# Substitutions in a nanobody against RIN2

The target is human Ras and Rab interactor 2 (RIN2).

Target sequence: FQNYLRVAFQEVNSGCTGKTLLVRPYITTEDVCQICAEKFKVGDPEEYSLFLFVDETWQQLAEDTYPQKIKAELHSRPQPHIFHFVYKRIKN

Starting nanobody, numbered sequentially along the chain: QLQLQESGPGLVKPSETLSLTCTVSGGSISSRSYYWGWIRQPPGKGLEWIGHIYHSGSTYYNPSLQNRVTISVDTSKNQFSLKLSSVTAADTAVYYCARHKGYSYGSYPTFDYRGQGTLVTVSS

Backbone model:
Amino acid sequence: FQNYLRVAFQEVNSGCTGKTLLVRPYITTEDVCQICAEKFKVGDPEEYSLFLFVDETWQQLAEDTYPQKIKAELHSRPQPHIFHFVYKRIKN
Amino acid sequence: QLQLQESGPGLVKPSETLSLTCTVSGGSISSRSYYWGWIRQPPGKGLEWIGHIYHSGSTYYNPSLQNRVTISVDTSKNQFSLKLSSVTAADTAVYYCARHKGYSYGSYPTFDYRGQGTLVTVSS
């Protein structure tokens, strides 16, 4: 469970696709973005980042954050939360 | 030494826009590790998180305020700003700019630096 991270890929005018990444427990957001750029075959990786979508809001994750730690924190909450990690373009 | 300093008018009329600037010195606002945020404390009440911005321009706002809040960053001036539109007396508070680290969601973010605060009074 700690070695997996589900990431959706969102592109303009296309549906959302997802992949389950095999990752180390202390992977950084920067490293996740590198993996996503390769897996989703983006040509301009500097224009993309990892975002968290939760409670109908988006938050760009800073490069030295830890998605597995964020996932654990969200799962530890007393109420269920639906959340997604989304690799998408930075511009709105 | 990292320092944050708020500036802006201390008096704003109802229905107008509150506008504040935070000047960052002793460090770069273009940090890939930190968010730059605003918090406020109304008289006799606790601290309320307003929102933050990443150096890319990406913002995240308190859902209760998001319809009225704009946070902006100017990396060339090492500054970030707050605009709060359509103010009422309920927006009277001490406003602080702050740096915070890591993930924040639905709860008070952890700050490692903040400014001294500036009182903004909404009054005719």

All structures and binding outcomes here are computed rather than measured.

Step 1. The predicted outcome for R32L+Y103L+S104Y, compared with the starting nanobody, is a loss in binding. Originally, binder R32 holds target E63 through a salt bridge and a backbone hydrogen bond, while binder Y103 lies against target L52, Q59 and I70. The variant cannot be placed reliably, so blaming the missing charge or ring is only an inference. The starting design remains the baseline, the best design so far.

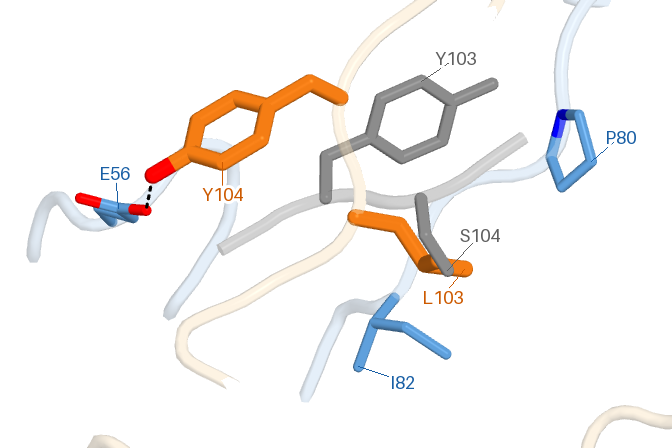
Y103L+S104Y with target E56, P80 and I82, the old binder overlaid on the new pose; old side chains are gray, new ones orange and target residues blue. In every panel, a dashed line is a polar contact in that particular model; some don't hold up in repeat predictions, and the text doesn't count them.

Step 2. Benchmarked against the baseline, G106D+S107R+Y108T ranks higher for predicted binding. Where the CDR3 glycine had no stable partner, binder D106 forms a salt bridge with target R77, although binder Y105 loses its backbone hydrogen bond to that arginine. Binder R107 and T108 make no lasting contact. The charge pair may explain the gain, but it is not tested alone. All three substitutions carry forward.

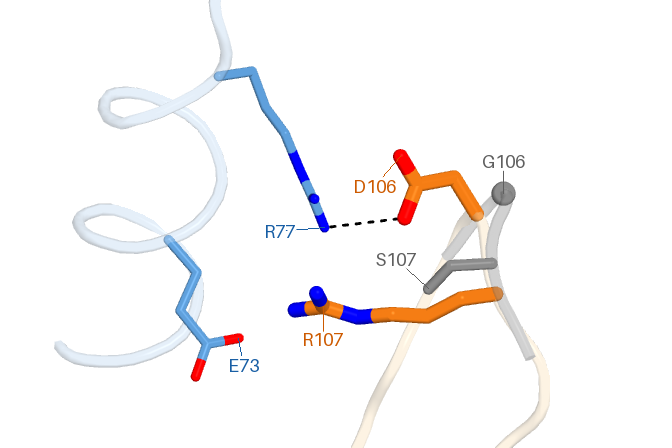
G106D+S107R with target E73 and R77.

Step 3. With S58N+Q66K+N67D+Y103F+D106G, the modelled complex strengthens. Binder S58 simply rested against target Q60; the longer asparagine hydrogen-bonds to the backbone of target W58 and Q60 and also meets target Q59. That may outweigh the looser fit of binder F103 and the loss of the D106 salt bridge, which appears dispensable. Framework residues 66 and 67 stay out of the interface. This becomes the baseline.

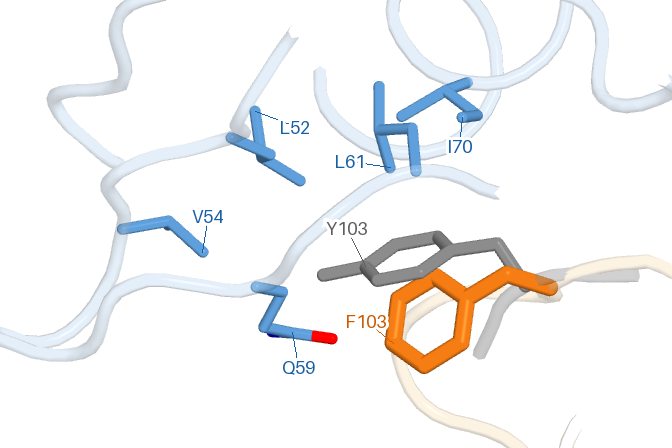
Y103F with target L52, V54, Q59, L61 and I70.

Step 4. For S104V+T110E, predicted binding relative to the baseline is a wash. Binder V104 only grazes target Q59, and E110, like the threonine before it, has no stable partner. Binder K101 settles against target D64, and binder F103 against target E73 and L74, but the extra packing brings no evident benefit. The baseline stands.

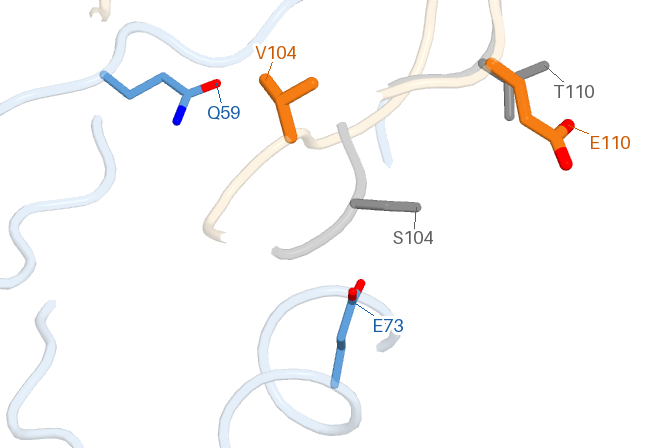
S104V+T110E with target Q59 and E73.

Step 5. The H100Y+S104V+T110E variant ranks about level with the baseline for computed binding. Neither histidine nor tyrosine at binder position 100 engages the target. Binder V104 now makes a backbone hydrogen bond to target Q59, binder T108 bonds to target E73, and binder F103 reaches target L74. The contacts do not explain the flat result, and nothing is kept.

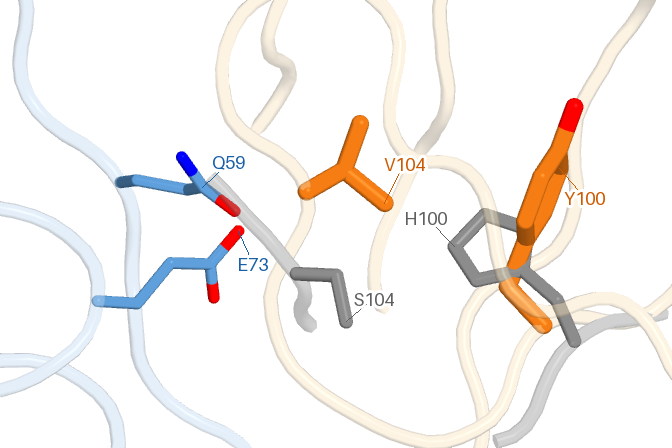
H100Y+S104V with target Q59 and E73.

Step 6. Owing to G57Q+T59K+Y60S, the complex is predicted to weaken sharply. Binder Q57 finds target I90, K59 loses the threonine's light touch on target W58, and S60 trades the tyrosine's packing against target Q59 for a hydrogen bond to the target W58 backbone. Despite some new packing nearby, binder S56 loses its bond to target Q60, and binder Y105 comes away from target V54 and L74. These CDR2 changes may therefore shift how the whole nanobody sits. The set is dropped.

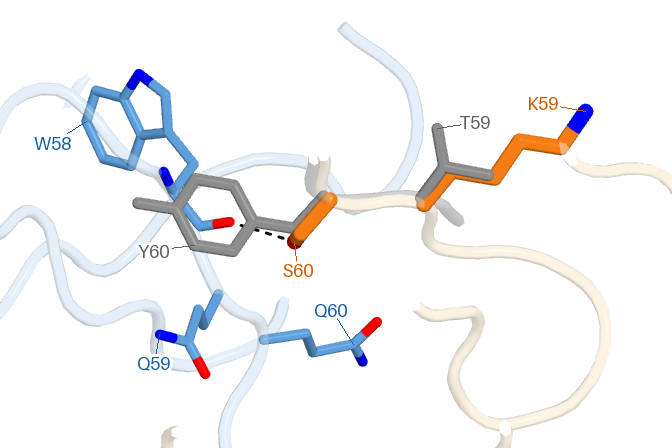
T59K+Y60S with target W58, Q59 and Q60, the old binder overlaid on the new pose.

Step 7. The computed outcome for S33Y+Y54H+Y60L is a large loss against the baseline. Binder Y54 had covered target Q60 and A62, and binder Y60 had leaned on target Q59. Both become smaller, while a bulky ring replaces binder S33 beside target A62 and D64. Lost packing or crowding could be responsible, but there is no trustworthy pose to tell them apart. The baseline is unchanged.

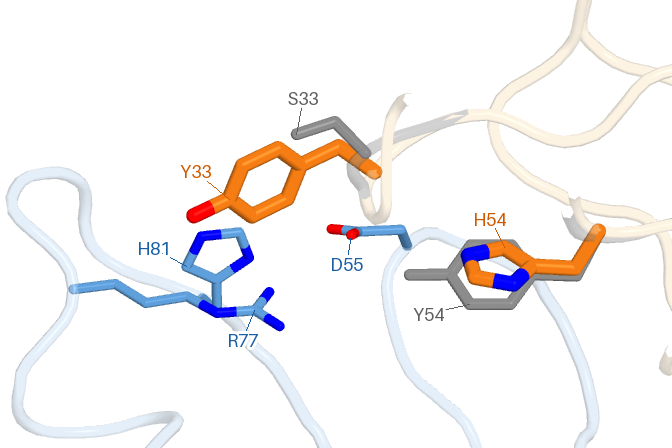
S33Y+Y54H with target D55, R77 and H81, the old binder overlaid on the new pose.

Step 8. Set against the baseline, K66R+S104V+T110E ranks slightly higher for predicted binding. Binder V104 gains a backbone hydrogen bond to target Q59 that serine lacked, and binder K101 rests against target D64. Only K66R distinguishes this from the neutral step 4, and R66 has no stable target contact, so the source of the small gain is unclear. All three are retained.

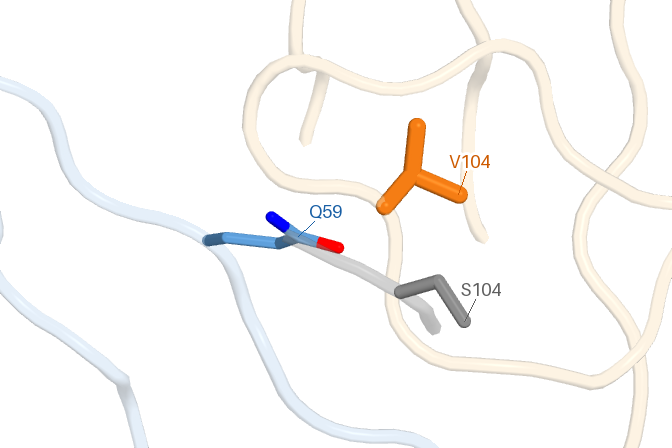
S104V with target Q59, the old binder overlaid on the new pose.

Step 9. With Y35V+N58G+Y105V, the modelled complex weakens greatly. In the baseline, binder Y35 hydrogen-bonds to the backbone of target Q60 and A62, and binder N58 to that of target Q60. Binder Y105 nestles among target V54, L74 and R77 and bonds to target D55 and H81. Valine and glycine offer neither that reach nor side-chain hydrogen bonds, plausibly why no convincing pose emerges, though their shares cannot be separated. None is kept.

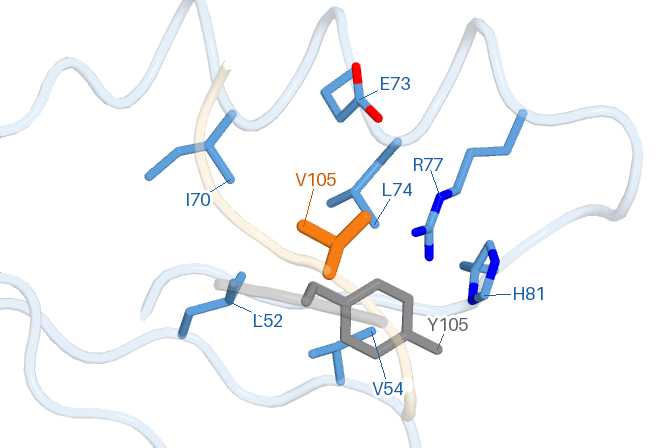
Y105V with target L52, V54, I70, E73, L74, R77 and H81.

Step 10. For S33R+S56R+V104H, the prediction is a large loss relative to the baseline. Binder S33 and S56 had hydrogen-bonded to target D64 and Q60 respectively, and binder V104 had its backbone bond with target Q59. Every replacement is larger, so crowding at these close approaches is a reasonable guess, but the variant's placement is too uncertain to confirm it. The baseline holds.

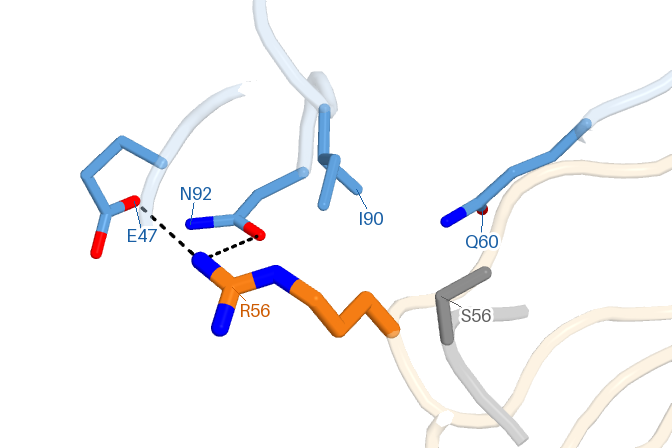
S56R with target E47, Q60, I90 and N92.

Step 11. The S56T+R66K+F103Y variant ranks slightly above the baseline for computed binding. Binder T56 preserves serine's hydrogen bond to target Q60 and, with an extra methyl group, adds packing against target Q60 and I90. Binder Y103 stays on target L52 and I70 and gains a hydrogen bond to target E73. Either could help, even as binder K101 leaves target D64. Framework position 66 remains uninvolved. The set carries forward.

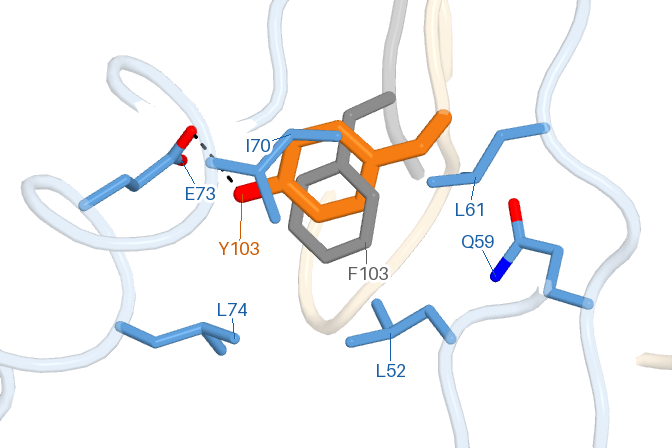
F103Y with target L52, Q59, L61, I70, E73 and L74.

Step 12. Owing to N58S alone, the modelled complex probably weakens. Serine retains both the packing against target Q60 and the hydrogen bond to its backbone, so local contacts do not explain a loss. Farther off, binder Y103 lets go of target E73, while it and binder H52 pick up target Q59. Asparagine may help set the nanobody's orientation, and it stays.

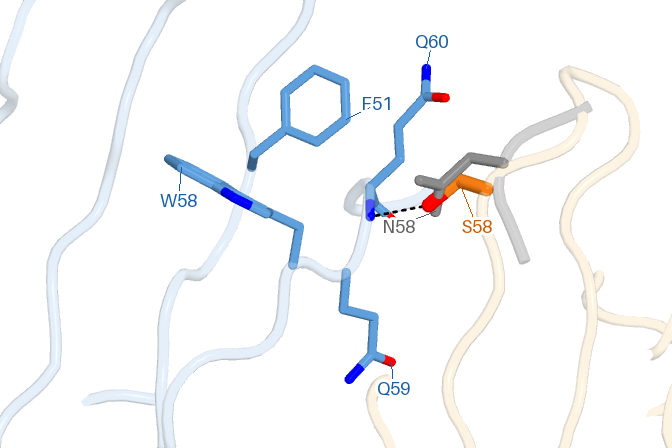
N58S with target F51, W58, Q59 and Q60.

Step 13. The predicted outcome for S33T+H55Y+Y103F+T108I is a gain over the baseline. Binder T33 sits against target D64, which serine only brushed in the baseline. Binder F103 gives up target E73 but adds target Q59 and L74 to L52 and I70, a largely nonpolar patch that suits a phenyl ring. Binder Y55 and I108 have no stable partners. Swaps in both directions at 103 have accompanied gains, so neither ring is established as superior. This becomes the baseline.

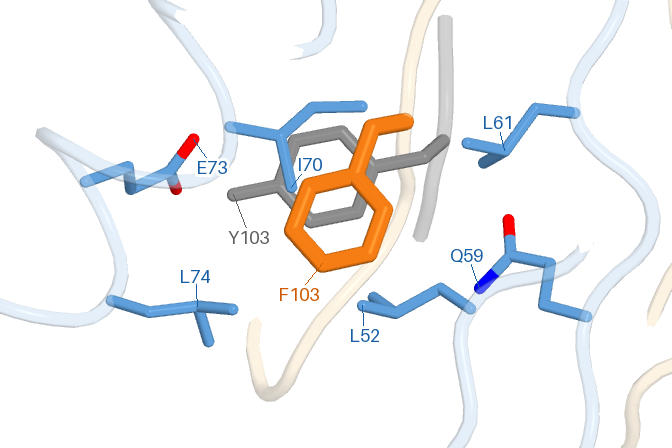
Y103F with target L52, Q59, L61, I70, E73 and L74.

Step 14. Compared with the baseline, T59M+Y60S+G106Q ranks slightly higher for predicted binding. Binder S60 bonds to the target W58 backbone and this time keeps the packing against target Q59, while binder M59 and Q106 only skim the surface. Binder H52 meets target Q59 and binder N58 bonds to the target I90 backbone, though binder F103 loses target Q59 and binder Y105 loses target H81. Since Y60S is tolerated here, the loss in step 6 may reflect G57Q, T59K or the different background. The set is kept.

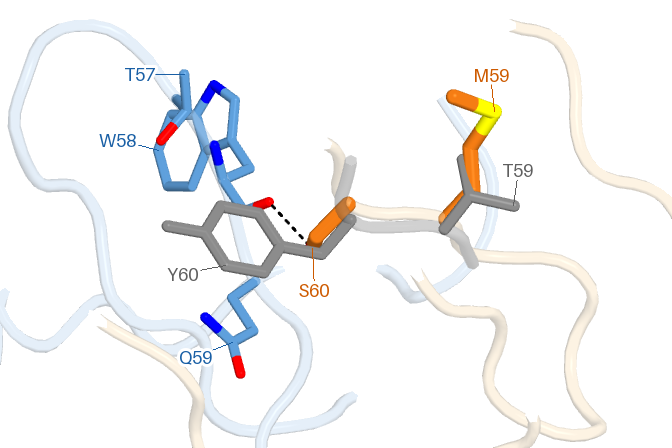
T59M+Y60S with target T57, W58 and Q59.

The design from step 14 is the best overall, with a confidently modelled interface and far better predicted binding than the start. It carries S33T+H55Y+S56T+S58N+T59M+Y60S+Q66K+N67D+Y103F+S104V+G106Q+S107R+Y108I+T110E.

Final sequence: QLQLQESGPGLVKPSETLSLTCTVSGGSISSRTYYWGWIRQPPGKGLEWIGHIYYTGNMSYNPSLKDRVTISVDTSKNQFSLKLSSVTAADTAVYYCARHKGFVYQRIPEFDYRGQGTLVTVSS

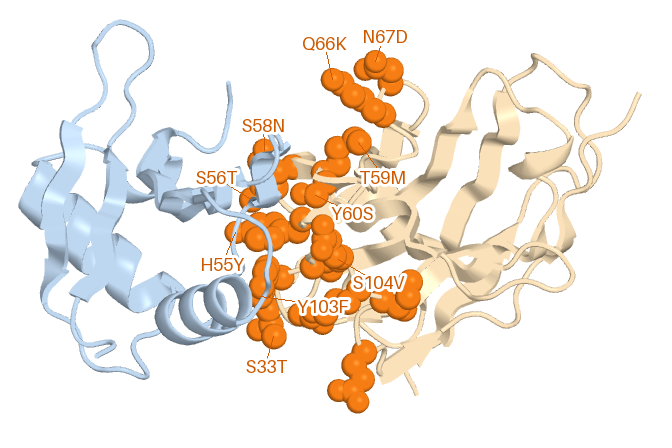
The whole final complex, with the target pale blue, the binder pale orange and side chains that differ from the start as orange spheres.

For RIN2, the predictions favor aromatic residues in CDR3: phenylalanine or tyrosine at binder 103 against target L52 and I70, and tyrosine at binder 105 among target V54, D55, L74 and R77. Along target W58 to A62, they favor binder Y35 and Y54 supported by compact hydrogen-bonding side chains, namely threonine or serine at 56 and probably asparagine at 58. Serine or tyrosine can serve at binder 60, and valine or serine at 104. The target's acidic E63, D64 and E73 pair with binder R32, K101 and R107 in the final model, with a small threonine at binder 33 beside target D64, though none of these charges is tested alone.

The predictions disfavor combinations that shrink the binder's rings at 35, 54, 103 or 105, or put bulky residues at 33, 56 or 104. Those warnings come from grouped substitutions, so they are firmer for the combinations than for any single position.